The target is fatty acid synthase from ants (Formicidae), possibly a single domain of it.

Target sequence: MPKTIAAVSRTYMNPEKSYVLIGGLGGFGLELADWMIARGARFIILVSRTGIRTGYQASRVRYWRERGTKIVISTADVTTLSGAERLIDESNQLAPVGGIFNLAAVLCDALFENLQVADFETATLPKVNGTKNLDATSRKYCPSLDHFVVFSSISCGRGNSGQSNYGLANSAMERMMEQRHAAGLPGLAIQWGIIGDVGLYIGV

Starting minibinder: MTELERAEKEFNQAQVRFLEVSMNLEAETGKVVDLSLDPENASPPMRKVTIELIAAFLNYKAVIKKVKREAS

The predicted pose of the binder on its target:
């Protein structure tokens, strides 16, 4: 009995829409931007509270600009509602917002091994509020939104807290994504809290 | 490129592949996608990219330790 072969769909970035990457000048953000441009994106907003700081960041942005991509660097503070509104306004002026990728809650830094639970809580809770601000603002001002993605680091490789979040406890991010889907809106939360301790031999 | 820079780049690229498959599943199903980082419990489309992501993460952590040890 031959199995029906489903067509493999690939994500495509609409070239007439803009894509907003909160934390976009970090290493993961730059890789994601590169991937988006390869998939058709022509309008990118990279959000960083500090702006461009390294020669590598500057060289990547220059490379994309020289090849026709419109790149805006925003220092908007999405932990405030007014900051999120300013970011969305700036982004819509470039092109209708098609995607919002909040990487600021991502602990993709080379220093995972140094992260303490208290650092996580202190650094992460304001970023949950940033995502709530972007959810509210995008519902109001982004009618063409195709993607709303959050990288969450609610439980990041700590031993005793490693029960983490594979469905045992609801997080604000997971509930928000469920609520968005119930309303017919895009939403995806990716959680990194498990990499360091559950089902993995990290210390071997 | 240094060993550390290569390991970081490979980890970041593995994250992009994981995201790509996750986004495809969301688009196809219209529902919340189970994004566990456990290959044995990952949905079939996610299994390969989950294995690759975990491998890249473990290698990156090992390279960080090696570089720190050699620098001390």
């Amino acid at each position: 009995m031959p199995k029906t072969i489903a067509a493999v769909s690939r994500t495509y970035m609409n070239p007439e829409k803009s894509y907003v990457l909160i934390g976009g000048l970090g290493g993961f953000g730059l890789e994601l931007a590169d991937w988006m441009i390869a998939r058709g994106a022509r309008f990118i907003i990279l959000v960083s509270r500090t702006g461009i700081r390294t020669g590598y960041q500057a060289s990547r942005v220059r490379y994309w600009r020289e090849r026709g991509t419109k790149i805006v660097i925003s220092t908007a503070d999405v932990t405030t509602l007014s900051g999120a509104e300013r970011l969305i306004d700036e982004s819509n002026q470039l092109a209708p917002v098609g995607g919002i990728f909040n990487l600021a809650a991502v602990l993709c830094d080379a220093l995972f091994e140094n992260l303490q639970v208290a650092d996580f809580e202190t650094a992460t809770l304001p970023k949950v509020n940033g995502t709530k601000n972007l959810d509210a603002t995008s519902r109001k001002y982004c009618p063409s939104l195709d993607h709303f993605v959050v990288f969450s680091s609610i439980s990041c490789g700590r031993g005793n807290s490693g029960q983490s979040n594979y469905g045992l406890a609801n997080s604000a991010m997971e509930r928000m994504m469920e609520q968005r889907h119930a309303a017919g809106l895009p939403g995806l939360a990716i959680q990194w809290g498990i990499i360091g301790d559950v089902g993995l031999y990290i210390g071997v | 490129m240094t060993e550390l820079e290569r390991a970081e780049k490979e980890f970041n690229q593995a994250q992009v592949r994981f995201l790509e498959v996750s986004m495809n599943l969301e688009a196809e199903t219209g529902k919340v996608v189970d994004l566990s980082l456990d290959p044995e419990n990952a949905s079939p489309p996610m299994r390969k990219v989950t294995i690759e992501l975990i491998a890249a993460f473990l290698n990156y952590k090992a390279v960080i330790k090696k570089v720190k040890r050699e620098a001390s």

All structures and binding changes here are predictions, not measurements.

Problem 1. The starting binder has no reliable placement on the target, so the partners of its first-helix residue N24 are unknown. Would N24T make a stronger or weaker predicted binder?

Solution. Neither; it is comparable to before. The variant cannot be placed reliably either, and the starting design stays.

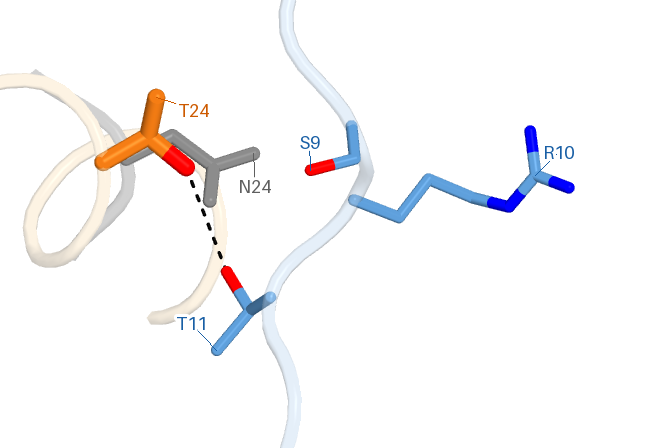
N24T near target S9, R10 and T11, with the old side chain gray, the new one orange and target residues blue. Only one of the repeated predictions is pictured each time, with dashes for its possible hydrogen bonds; a bond that most other predictions lack is treated as absent in the text.

Problem 2. Binder N12, in the first helix, and S36, in the strand, also have no known partners. Only edits that improve predicted binding are kept. Does N12Y/S36R qualify?

Solution. It qualifies, and both edits carry forward. The binder now docks in a defined position, with Y12 against target G27, F28 and E31, while R36 finds no lasting partner. The aromatic ring may anchor the helix, but this round cannot separate the two edits.

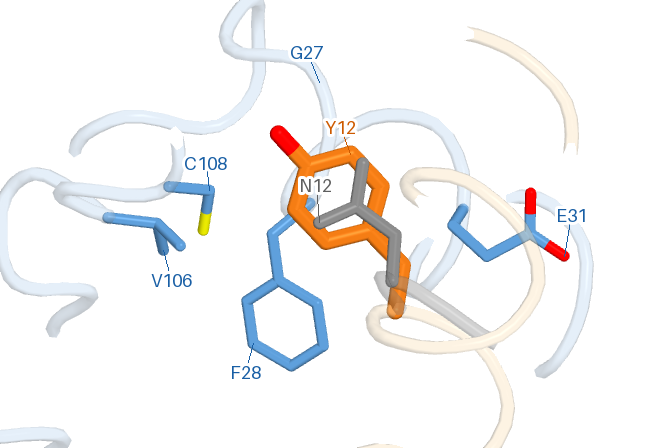
N12Y with target G27, F28, E31, V106 and C108.

Problem 3. In the binder's first helix, K9 forms a salt bridge with target E31. Does K9H tend to improve or spoil modelled binding?

Solution. It tends to spoil it and is dropped. H9 hydrogen-bonds to target E31, while binder V16 and M23 lose target F28 and W35, respectively. Shorter and mostly uncharged, histidine may hold the helix less favorably.

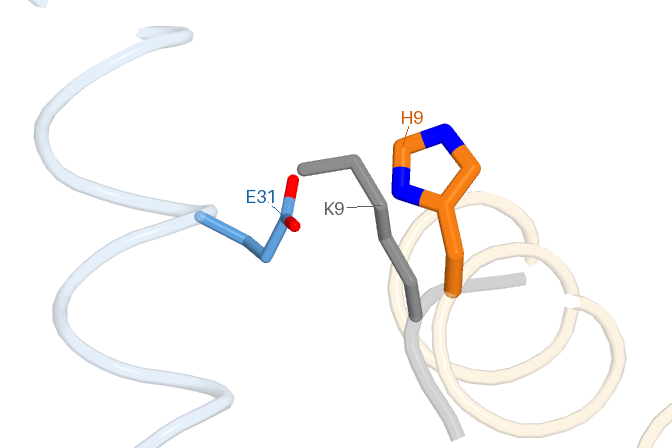
K9H beside target E31.

Problem 4. Binder L19, in the first helix, nestles among target L32, F101, V149, F151 and I190. Y60, in the second helix, grazes target D109. Would you expect stronger or weaker binding from L19D/Y60F?

Solution. Far weaker, by prediction, so both edits are discarded. No dependable docking remains. Burying a charge in a hydrophobic pocket is the likely cause, although L19D is not tested alone.

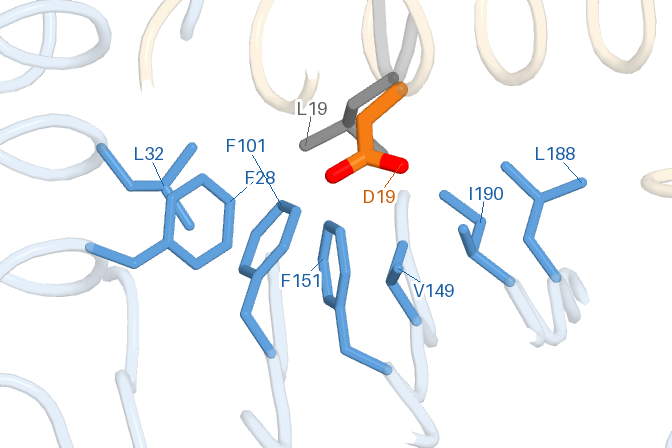
L19D, laid onto the earlier design's pose, among target L32, F101, V149, F151 and I190.

Problem 5. Binder E26, in the first helix, hydrogen-bonds to target H181 and the G187 backbone, and rests against H181 and L188. Does E26D earn a place?

Solution. It does; predicted binding goes up, making this the best design so far. D26 only brushes target H181 and G187. Binder K9 gains packing against target E31, binder D34 approaches the like-charged target E174, and binder L19, V32 and F57 lose some packing. These contacts do not explain the gain.

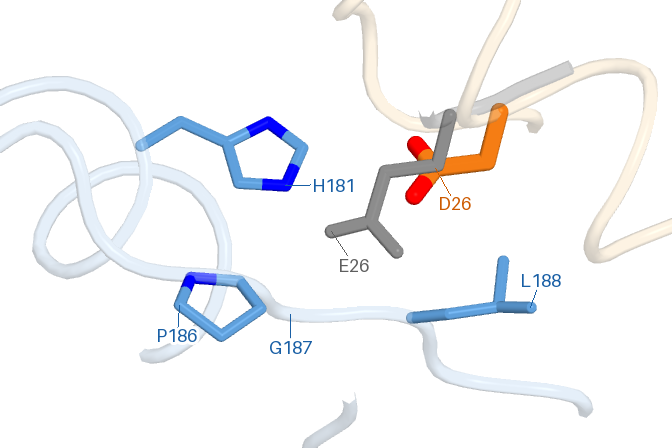
E26D with target H181, P186, G187 and L188.

Problem 6. The binder's strand now holds D34 close to target E174, both negatively charged. Is D34N predicted to improve or spoil binding?

Solution. It improves modelled binding and is kept. N34 lies against target E174. Asparagine is similar in size but neutral, so it probably relieves the repulsion.

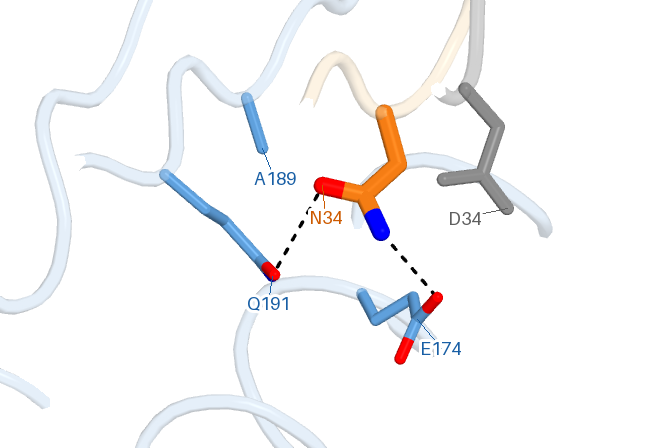
D34N, with the old binder laid onto the new pose, near target E174, A189 and Q191.

Problem 7. Binder E28, late in the first helix, lightly touches target S9. With E28H, would you call the predicted binder stronger or weaker?

Solution. Neither, so E28 stays. H28 makes a backbone hydrogen bond to target H181, but the binder shifts, losing its K9 salt bridge to target E31 and its L37 packing on target I195. Gains and losses may cancel.

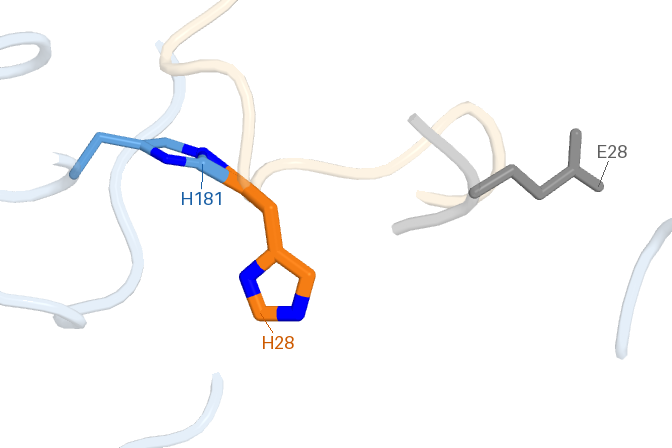
E28H, with the old binder laid onto the new pose, beside target H181.

Problem 8. In the binder's second helix, F57 leans on target I195. Does F57L qualify as an improvement?

Solution. It doesn't; predicted binding is flat, and F57 remains. Binder L57 settles against target L111 instead, as does binder K61. One hydrophobic contact seems to substitute for another.

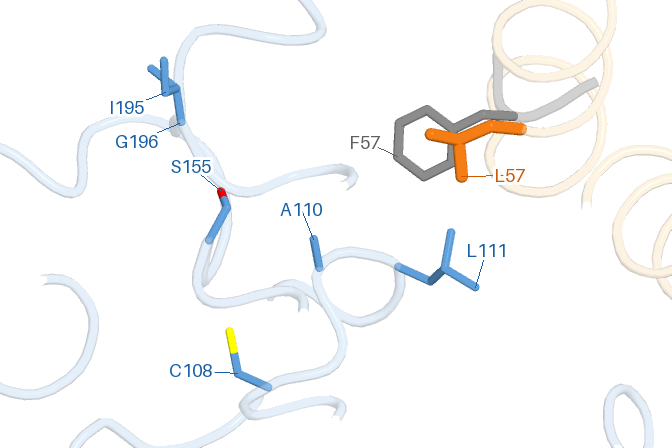
F57L with target C108, A110, L111 and I195.

Problem 9. Binder Q15, in the first helix, lies against target F28 and W192. The strand's R36 now forms a salt bridge with target E174 and a hydrogen bond with Q191. Does Q15F/R36N help or harm computed binding?

Solution. It seems to do neither and is set aside. The binder moves, with F15 meeting target F28, L107, F151 and I190, while N36 has no regular partner. Binder E20 gains a hydrogen bond to the target's T11 backbone, and binder F57 reaches target W192. Added hydrophobic packing may offset the lost arginine contacts, though neither edit is isolated.

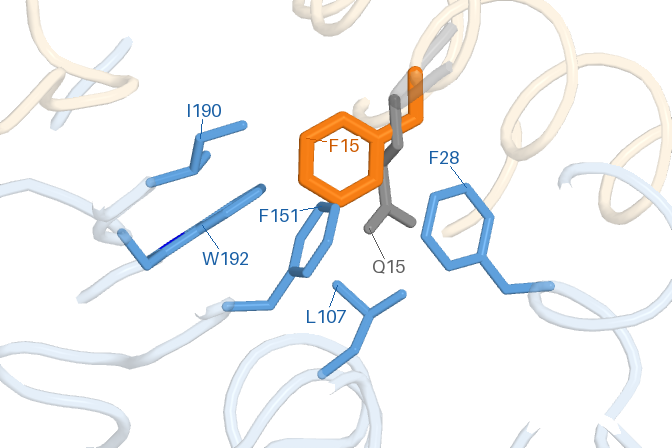
Q15F among target F28, L107, F151, I190 and W192.

Problem 10. Binder L19 fills the pocket of target L32, F101, F151 and I190, and binder Y60 now rests on target L111. Would L19D/Y60W give stronger or weaker binding in the model?

Solution. Much weaker; the model no longer places the binder reliably, and the pair is rejected. L19D has now accompanied the same collapse alongside two different aromatic edits, which strengthens the suspicion that this pocket cannot accommodate aspartate.

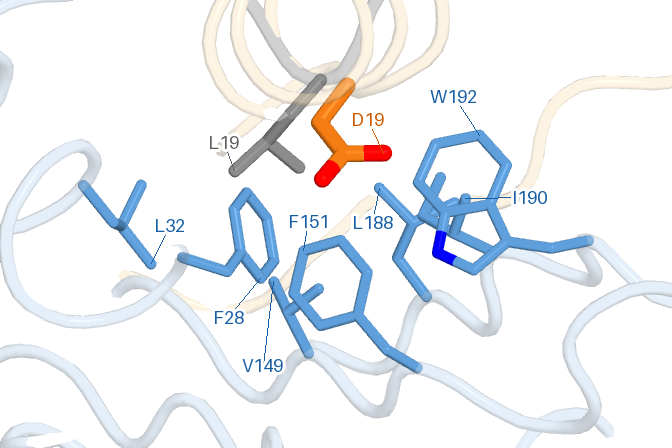
L19D, laid onto the earlier design's pose, with target F28, L32, F151, I190 and W192.

Problem 11. Binder D26 has no persistent target contact in the best design so far. Does D26E, restoring the original residue, make the cut?

Solution. It doesn't; predicted binding falls sharply and the docking becomes uncertain, so D26 stays. The direction agrees with round 5, yet glutamate allowed a defined complex earlier, when the binder still had D34. The contacts do not explain so large a loss.

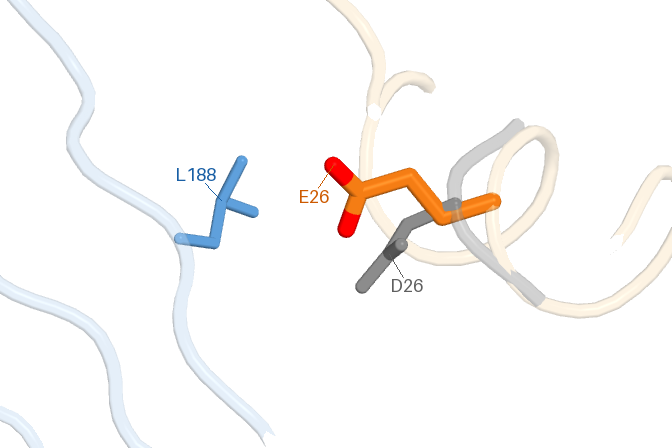
D26E, laid onto the earlier design's pose, near target L188.

Problem 12. Binder S22, in the first helix, skims target L188 and I190, while the second helix's L58 has no consistent target partner. Does S22Y/L58A tend to improve or spoil predicted binding?

Solution. It tends to spoil it, and neither edit is kept. Y22 presses on target L188, and A58 stays out of contact. The binder shifts: its F11 gains target W192, but its L35 loses a backbone hydrogen bond with target Q191 and its L37 leaves target I195. The bulky tyrosine may pry the strand away, or alanine may loosen the binder's own fold.

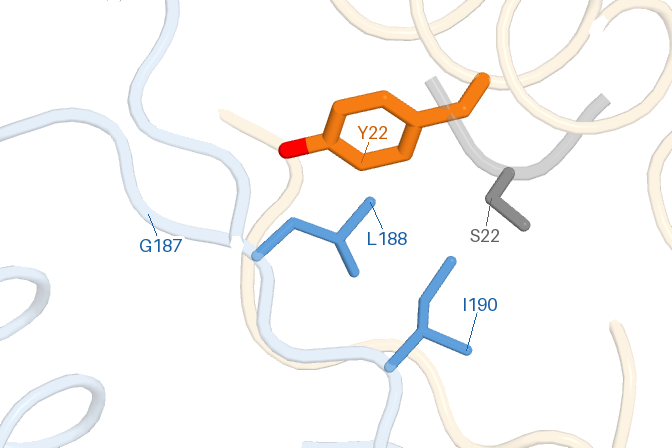
S22Y with target G187, L188 and I190.

Problem 13. On the binder's strand, N34 sits against target E174. Would N34V make a stronger or weaker predicted binder?

Solution. Stronger, and this becomes the best design so far. V34 contacts target E174 and Q191, and binder L37 gains a backbone-to-backbone hydrogen bond with Q191. Valine is also neutral, and its branched shape favors strands, so it may steady the pairing. That apparently outweighs losing the binder's K9 salt bridge to target E31 and its L35 packing against target L188.

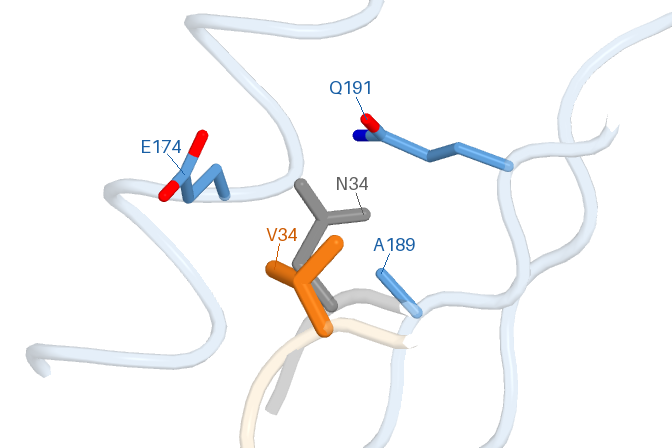
N34V with target E174, A189 and Q191.

Problem 14. Binder R69, near the end of the second helix, makes no sustained contact with the target. Is R69K worth keeping?

Solution. No; computed binding is flat. K69 is equally unengaged, which probably explains why this charge-preserving swap matters little. Elsewhere, binder M23 gains target W35 and binder F11 loses target I154.

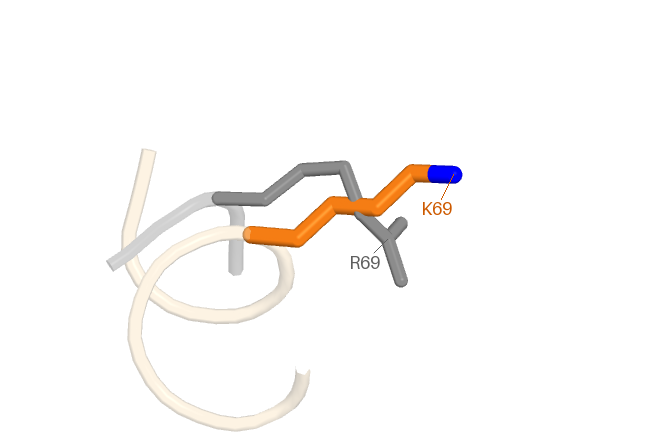
R69K, with no target residue close enough to draw.

Problem 15. Binder L37, in the loop after the strand, pairs its backbone with target Q191 and tucks against W192 and I195. The second helix's I64 touches target L111. Is L37K/I64Q expected to improve or spoil binding?

Solution. It is predicted to spoil it and is dropped. K37 merely grazes target V198, and Q64 loses steady contact. In the shifted complex, binder N24 gains target S9 and binder V32 gains target E174 and M177, but binder F11 and V33 lose packing. Both edits put polar side chains at hydrophobic contacts, so either could be responsible.

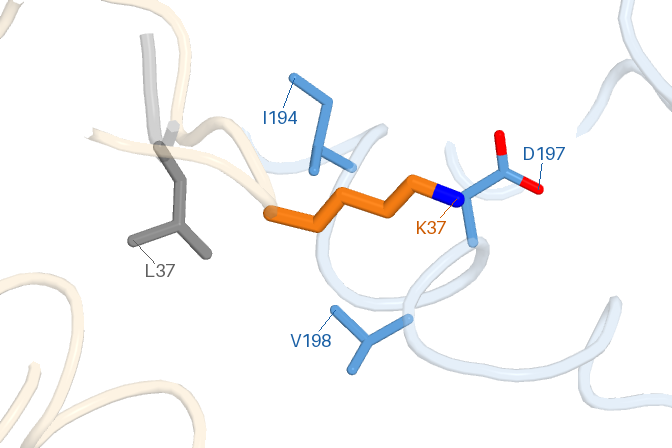
L37K, with the old binder laid onto the new pose, near target I194, D197 and V198.

Problem 16. Binder V32, in the loop before the strand, just reaches target G187 and L188, and binder R69 remains unengaged. Would V32I/R69K strengthen or weaken modelled binding?

Solution. Neither; it is comparable to before, and the edits are not adopted. I32 makes a backbone hydrogen bond to target H181, while binder Q13 and M23 gain packing on target E31 and W35, respectively. K69 again has no partner. Both swaps are conservative, and the added contacts apparently contribute little.

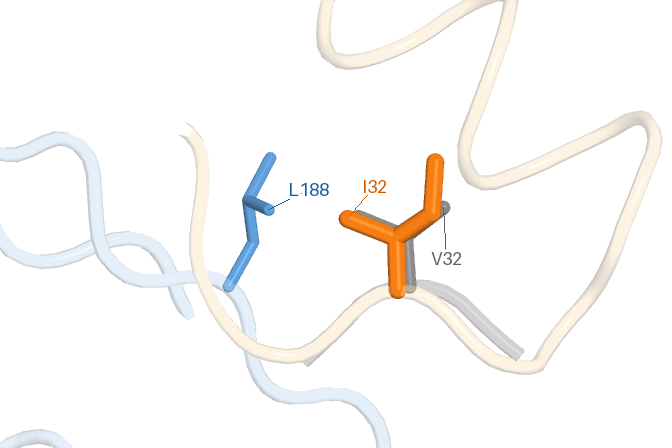
V32I beside target L188.

The best design overall comes from round 13. It carries N12Y/E26D/D34V/S36R and is predicted to bind far better than the start, with a confidently modelled interface.

Final sequence: MTELERAEKEFYQAQVRFLEVSMNLDAETGKVVVLRLDPENASPPMRKVTIELIAAFLNYKAVIKKVKREAS

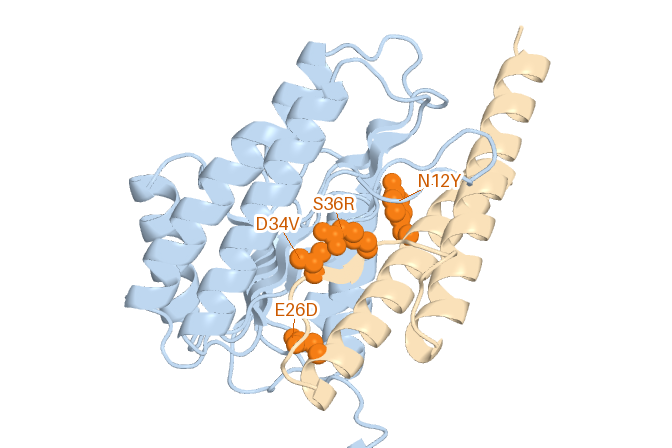
The whole final complex, with the target pale blue, the binder pale orange and side chains that differ from the start as orange spheres.

The predictions favor a binder whose first helix covers the target's hydrophobic surface, with an aromatic Y12 against target G27, F28 and E31, and a nonpolar L19 among target L32, F101, F151 and I190. Along that helix, lysine fares better than histidine at position 9, and aspartate better than glutamate at 26, though the latter preference is unexplained.

They also favor a binder strand paired with the backbone of target A189 and Q191. Beside target E174, binder position 34 does best uncharged, with valine the best tried, while binder R36 supplies a salt bridge. Hydrophobic side chains complete the interface: binder L37 and F57 around target I195, and binder Y60 and I64 on target L111.

The predictions argue against negative charge at binder position 34. On the less direct evidence of paired edits, they also discourage aspartate at 19, a bulky residue at 22 combined with a small one at 58, and polar replacements at 37 and 64.